# Designing a minibinder for a WYL domain-containing protein

The target was a WYL domain-containing protein from Eubacteriales.

Target sequence: MPKLKETPVQRMERVFRAAVFYGLERRAETIDDLAKRAPNARSTTYRRVRIPRTCTFEEGLFYIPKFLNDRQLCEMWGVEYHGITPEDVAAVIEGKDKNI

Starting binder: QKELEEIIEELAKENGIDPELFRAAVKALQKKVDEELAGLDEEEREAARSFALAARLEEFLRVIRRRR

The two are predicted to dock like this:
């Protein structure tokens, strides 16, 4: 049996779930409270928190900004807090980047 | 695909970014996501692509917003 390594998806989901749980706890909220303002029905909201890879793009853009800080976003991808630099972003914005 | 295009247009407007430039940025982020997930089989890669792209795009948008 090969030694298990955390896949990128597993890391992404672990970091996301930890961020959501922590954020709800700090705000004294439950997943039911989150579901009241989420784009999904209650049962679907529970599933998105448990299995974040099932999120659509639009759903990801709802949950990720609300719960993940910059360090957690970098952790999702296994990089230090400085994963994307201002120079990288500036190059893309200025139209100098064609096919990264 | 249709939903992605609408979301891109809305985000570009909200953030004051040239839509054409922003579409290029999203395409670059899609490539980065595909590279990050390249070690996974196709089914697993497809399942995670949208969530991964959303994470990368939020990271990108945060850098843009902080420069203002």
């Amino acid at each position: 049996m090969p030694k298990l390594k955390e896949t990128p998806v597993q890391r992404m989901e672990r970091v996301f779930r930890a961020a959501v749980f922590y954020g709800l706890e700090r705000r004294a909220e439950t997943i039911d409270d989150l579901a009241k303002r989420a784009p999904n029905a209650r049962s679907t909201t529970y599933r998105r928190v448990r299995i974040p890879r099932t999120c659509t793009f639009e759903e990801g853009l709802f949950y990720i900004p609300k719960f993940l800080n910059d360090r957690q976003l970098c952790e999702m991808w296994g990089v230090e807090y400085h994963g994307i630099t201002p120079e990288d972003v500036a190059a893309v914005i200025e139209g100098k980047d064609k096919n990264i | 695909q249709k939903e992605l295009e609408e979301i891109i247009e809305e985000l570009a407007k909200e953030n004051g970014i040239d839509p054409e430039l922003f579409r290029a940025a999203v395409k670059a982020l899609q490539k980065k996501v595909d590279e990050e997930l390249a070690g996974l089989d196709e089914e697993e890669r497809e399942a995670a692509r949208s969530f991964a792209l959303a994470a990368r795009l939020e990271e990108f948008l945060r850098v843009i917003r902080r420069r203002r």

All structures and binding outcomes here were predicted by computer, not measured.

## The binder's third helix

Variant 1 combined Glu44→Met, Arg56→Glu, Arg62→Lys and Ile64→Leu, and the modelled interface deteriorated. Binder Arg56 had rested on target Trp77, while Arg62 had formed a salt bridge with target Asp70 and a hydrogen bond to the Leu68 backbone. Losing these arginines may have mattered, but the variant could not be placed reliably.

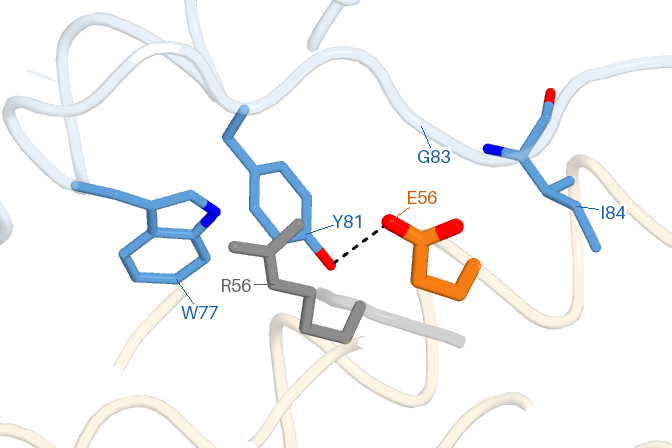
Arg56→Glu near target Trp77 and Ile84, with the old side chain gray, the new one orange and target residues blue. The close-ups each come from a single predicted structure, whose polar contacts are dashed; the text follows the consensus of the predictions, so the two can differ.

With Glu36→Asp, Phe51→Gly and Ala54→Glu in variant 2, the modelled interface deteriorated sharply. Binder Phe51 had filled a hydrophobic pocket including target Phe16, Ile64 and Met76, and Ala54 had lain against target Phe57, Gly60 and Leu61. No dependable pose emerged; plausibly, glycine emptied the pocket and glutamate crowded a nonpolar surface.

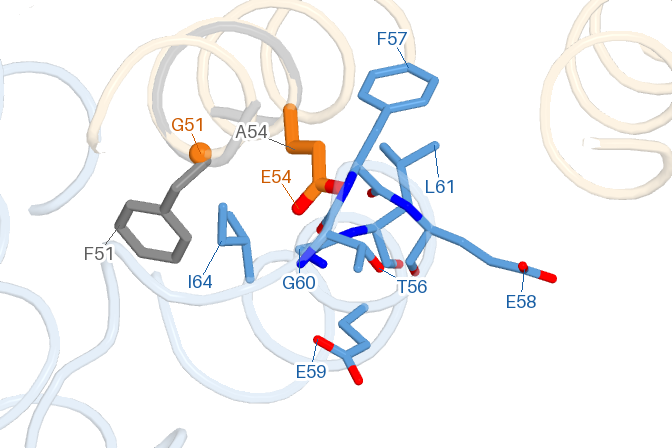
Phe51→Gly and Ala54→Glu, overlaid on the earlier pose near target Phe57, Gly60 and Ile64.

Variant 3 carried Phe51→Met, Ala52→Val, Arg62→Ser and Val63→Met, and its modelled interface deteriorated. Binder Met51 reached only part of the pocket, and Ser62 lost the arginine's polar bonds. These losses apparently outweighed Met63's broader contact around target Ile84.

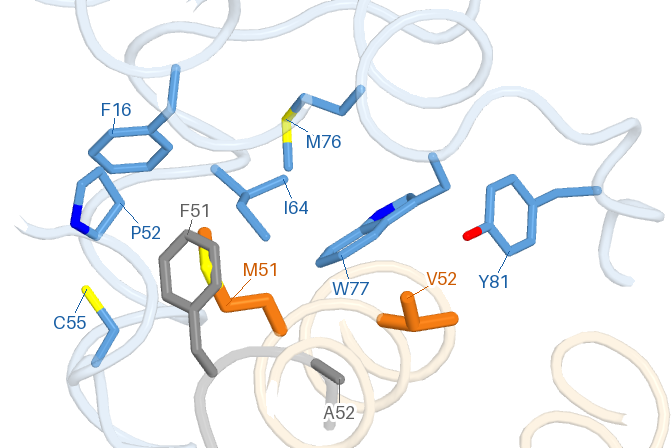
Phe51→Met and Ala52→Val near target Phe16, Cys55, Ile64 and Trp77.

## Around target Phe57, Ile64 and Leu73

Ile7→Leu and Glu59→Gln, in variant 4, improved the modelled interface. Binder Leu7 kept the contacts with target Phe57 and Glu58, while residue 59 moved from target Ile84 to Leu73. A neutral amide may have suited these nonpolar surroundings better than a charge, although neither mutation was tested alone. This variant replaced the starting binder as the current lead.

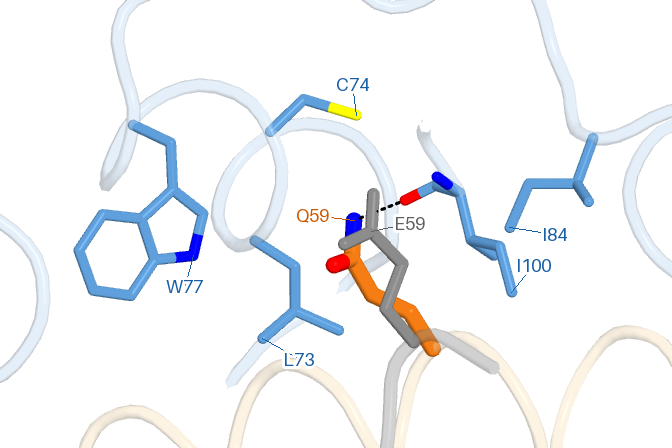
Glu59→Gln near target Leu73, Trp77 and Ile84.

Variant 5 introduced Leu7→Arg and Leu11→Lys, and the modelled interface deteriorated. Binder Arg7 gained a salt bridge to target Glu58 but left Phe57, while residue 11 still only grazed target Leu61. An exposed ion pair was probably poor compensation for hydrophobic packing.

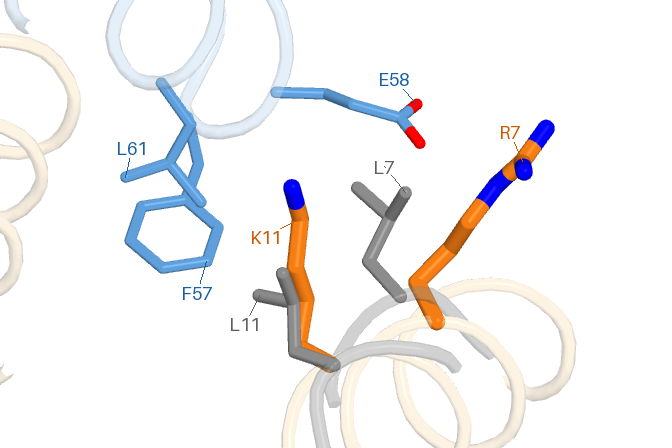
Leu7→Arg and Leu11→Lys near target Phe57, Glu58 and Leu61.

Phe51→Tyr and Glu58→Arg made variant 6, whose modelled interface deteriorated greatly. Tyrosine would bring a hydroxyl into the hydrophobic pocket, and arginine reversed the charge of a side chain that had touched target Ile64 and Pro65. Without a trustworthy pose, both explanations remained tentative.

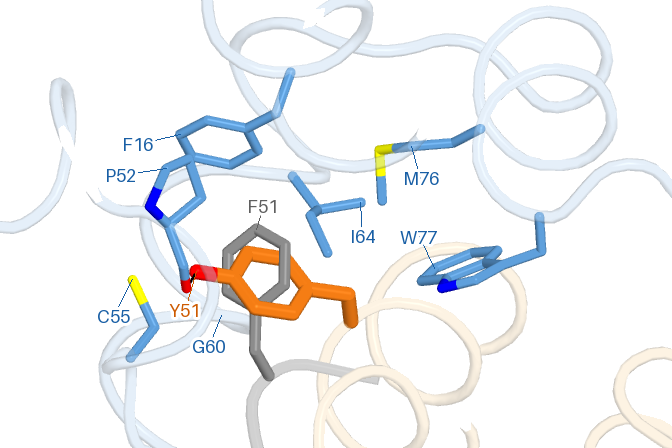
Phe51→Tyr among target Phe16, Pro52, Ile64 and Met76.

## Around target Val9, Arg53 and Trp77

In variant 7, Leu21→Ala, Leu40→Val, Ala47→Glu and Arg56→Lys improved the modelled interface. Binder Glu47 formed a salt bridge with target Arg53, which alanine had scarcely reached, and Val40 touched target Pro8 as well as Val9. Lys56 stayed on target Trp77, whereas Ala21 gave up target Ile93. The added contacts may have contributed, and all four mutations passed into the current lead.

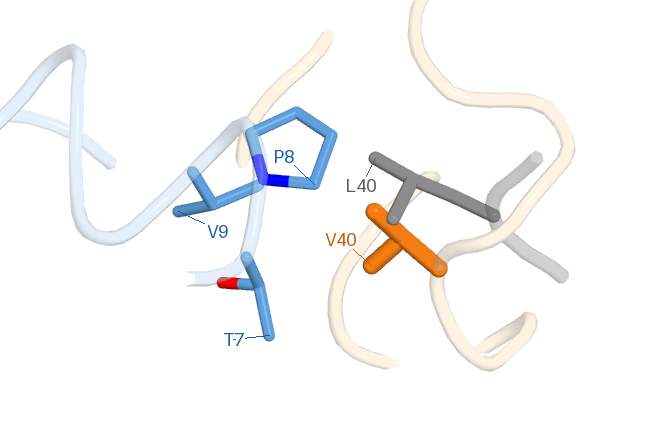
Leu40→Val beside target Thr7, Pro8 and Val9.

Variant 8 brought Leu4→Ile, Leu11→Asn, Glu36→Phe and Leu53→Ser; the modelled interface deteriorated. Binder Phe36 reached beyond target Trp77 to Pro8, Met12 and Tyr81. However, Asn11 lost target Phe57, and Ser53 offered that ring only a small polar side chain, which may have cost more than was gained.

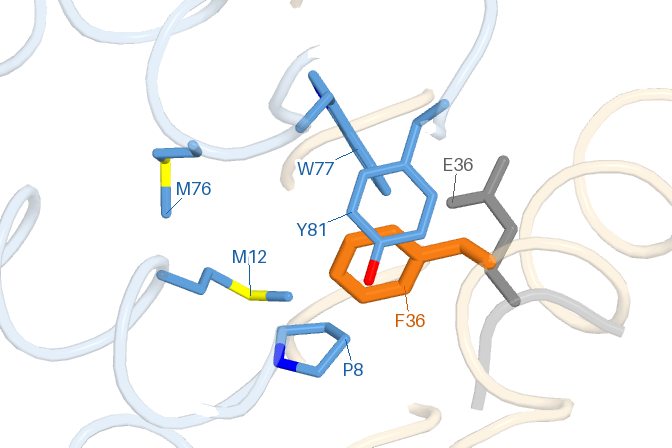
Glu36→Phe near target Pro8, Met12, Trp77 and Tyr81.

With Ala28→Val, Glu36→Ala and Ser50→Gly, the modelled interface improved, making variant 9 the current lead. Binder Val28 brushed target Asp97, Ala36 kept target Trp77, and Gly50 largely withdrew from target Thr56 and Phe57. Binder Arg62 regained a hydrogen bond to the target's Pro65 backbone, but the contacts gave no clear explanation.

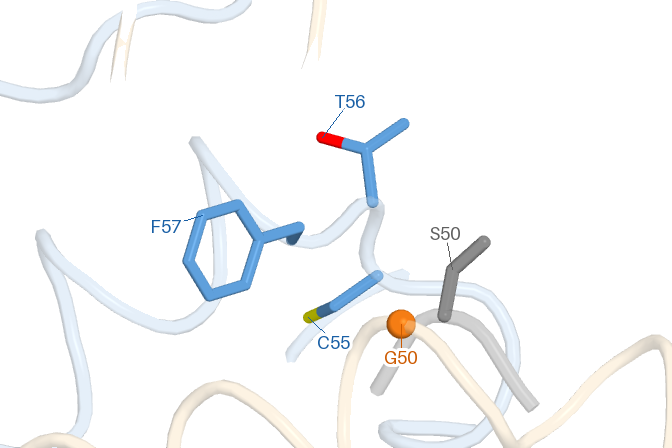
Ser50→Gly beside target Cys55, Thr56 and Phe57.

Variant 10 combined Leu7→Ile, Glu44→Ala and Ala52→Leu, and the modelled interface deteriorated. Binder Ile7 kept the same partners and Leu52 added target Trp77, but binder residues 40, 44 and 48 all lost target Val9. Loosening that edge was a plausible cause.

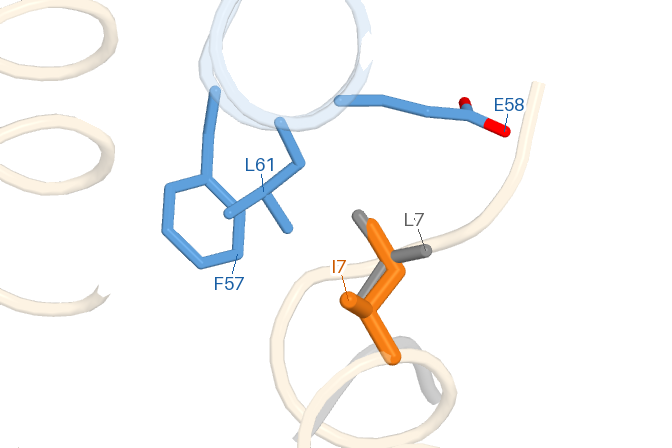
Leu7→Ile near target Phe57, Glu58 and Leu61.

## The hydrophobic pocket and the binder's first helix

Under Phe51→Leu and Gln59→Leu, in variant 11, the modelled interface deteriorated. Binder Leu51 stayed in the pocket and picked up target Met12, but lost Arg53 and Met76. Leu59 still touched target Leu73 but could not reproduce glutamine's hydrogen bond to Trp77. Either change could have been responsible.

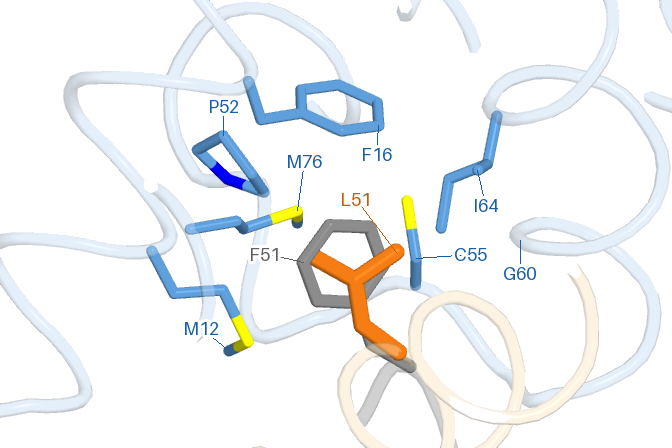
Phe51→Leu among target Met12, Phe16, Ile64 and Met76.

Variant 12 carried Glu3→Ser and Ile8→Val, which improved the modelled interface and joined the current lead. Neither position made steady contact with the target before or after, so the contacts left the gain unexplained.

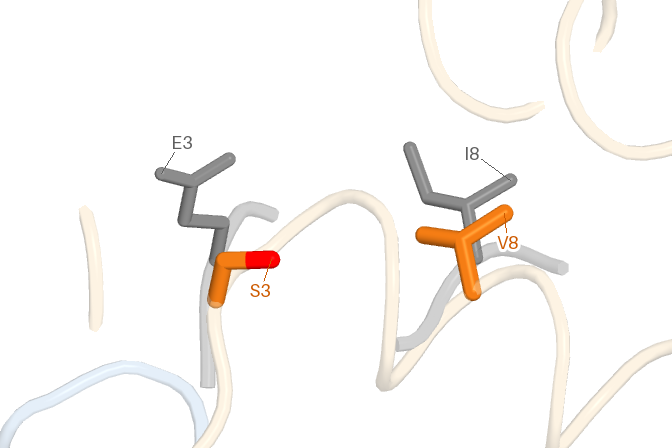
Glu3→Ser and Ile8→Val, with no target residue close enough to be drawn.

## Around target Gly60

Ala54→Leu and Glu58→Arg formed variant 13, and the modelled interface deteriorated severely. Both positions kept their partners, but binder Leu53 lost target Phe57, and binder Lys2 and Leu7 lost target Glu58. Extra bulk against target Gly60 may have displaced these contacts, though the charge reversal could also have contributed.

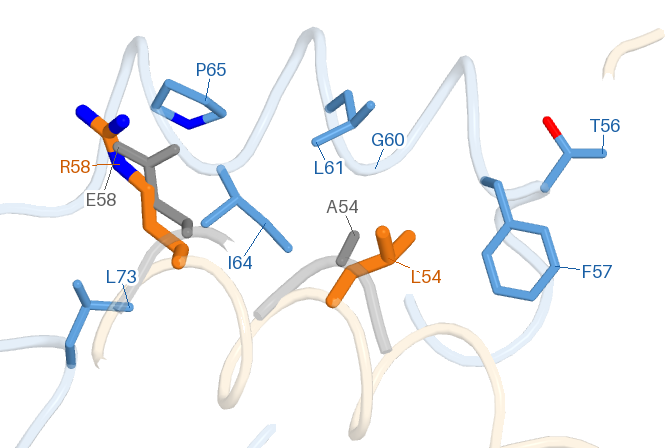
Ala54→Leu and Glu58→Arg near target Phe57, Gly60, Ile64 and Pro65.

Variant 14 contained Glu44→Met, Phe51→Tyr, Leu53→Ile and Ala54→Asn. Its modelled interface deteriorated sharply, and its placement was too uncertain to assign contacts. Polar groups at binder positions 51 and 54 probably suited their closely packed, nonpolar sites poorly.

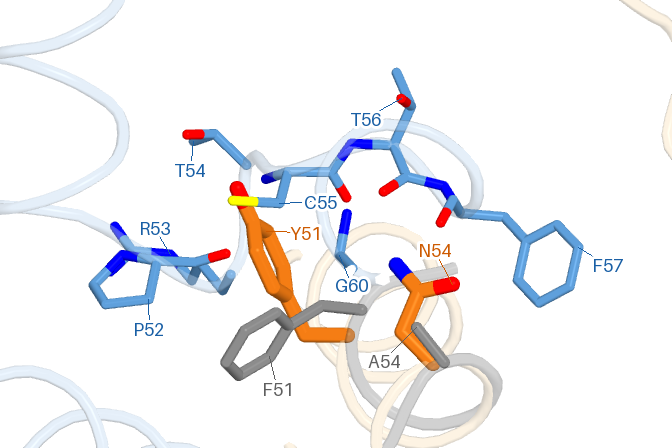
Phe51→Tyr and Ala54→Asn, overlaid on the earlier pose near target Pro52, Cys55, Phe57 and Gly60.

## Around target Val89 and Ile93

With Lys2→Ser, Leu53→Trp, Phe60→Ile and Arg66→Ile in variant 15, the modelled interface deteriorated greatly. Binder Ile60 lost the ring's packing against target Val89 and Ile93, and Ser2 lost a backbone hydrogen bond to target Glu58. Trp53 stayed on target Phe57 and Ile66 reached target Ile84, apparently without compensating.

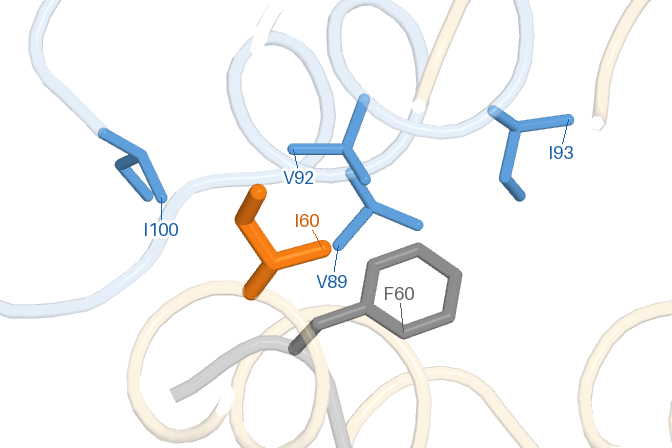
Phe60→Ile near target Val89, Val92, Ile93 and Ile100.

Variant 16 introduced Glu44→Lys, Leu57→Phe, Glu58→Asp and Phe60→Leu; the modelled interface deteriorated steeply. Binder positions 57, 58 and 60 kept or extended their contacts, but Lys44 left target Val9, and Val63 left target Ile84 and Val89. These losses offered only a partial explanation for so large a decline.

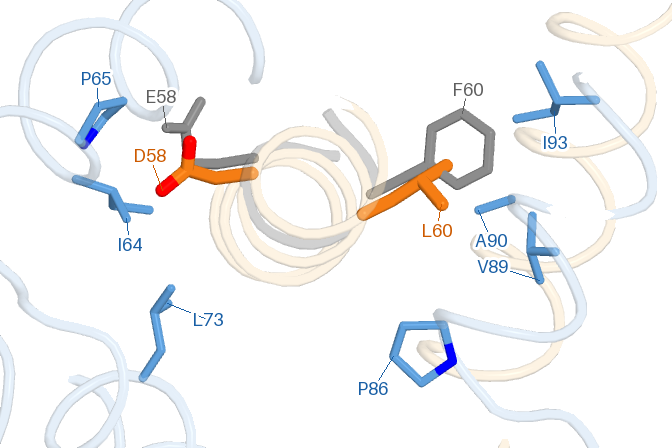
Phe60→Leu and Glu58→Asp near target Ile64, Pro65, Val89 and Ile93.

In variant 17, with Ala48→Leu and Phe60→Pro, the modelled interface deteriorated. The binder shifted: residue 48 moved from target Val9 to Arg53, and residue 60 exchanged target Ile93 for Pro86 and Ala90. Proline cannot donate a helical hydrogen bond and may have distorted the third helix.

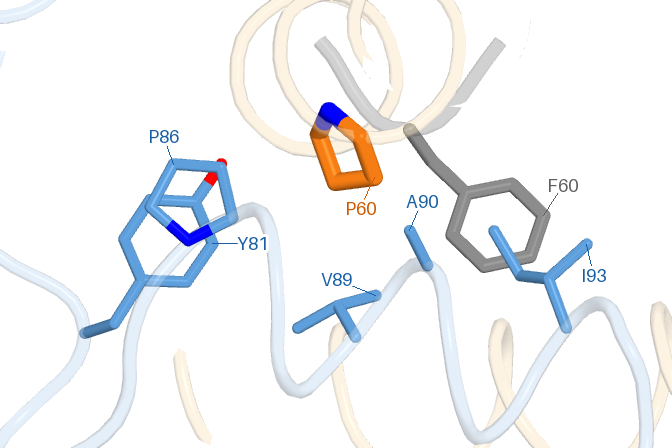
Phe60→Pro near target Pro86, Val89, Ala90 and Ile93.

## The whole interface

The best design was variant 12, which also retained the mutations of variants 4, 7 and 9. Its interface was confidently modelled and greatly improved over the start.

Final binder: QKSLEELVEELAKENGIDPEAFRAAVKVLQKKVDEALAGVDEEEREEARGFALAAKLEQFLRVIRRRR

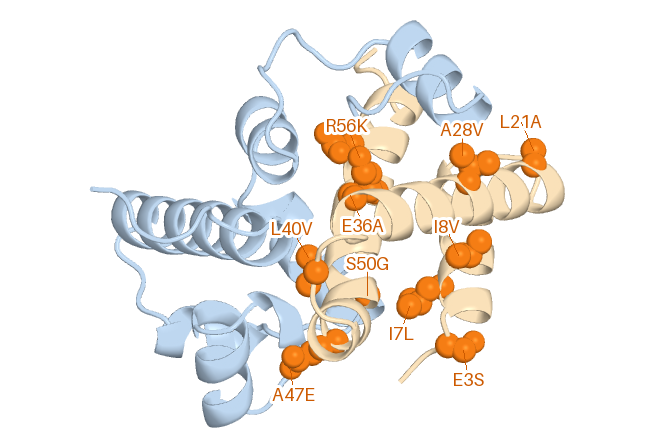
The final complex, with the target pale blue, the binder pale orange and side chains that differ from the start as orange spheres.

Because mutations always came in groups, preferences at single positions remained inferences. The predictions favored a third helix anchored by binder Phe51 in the pocket around target Phe16, a small Ala54 against target Gly60, and Phe60 on target Val89 and Ile93. They also favored binder leucines 4, 7, 53 and 57 around target Phe57, and binder Val40, Glu44 and Ala48 against target Val9.

Among polar residues, the predictions favored binder Glu47 paired with target Arg53, Gln59 with target Trp77, and Arg62 with target Asp70, while binder Glu58 lay along target Ile64 and Pro65. They disfavored variants that replaced either anchoring phenylalanine, enlarged Ala52 or Ala54, changed binder Glu44, Glu58 or Arg62, or made the leucines near target Phe57 polar, even when new contacts formed elsewhere.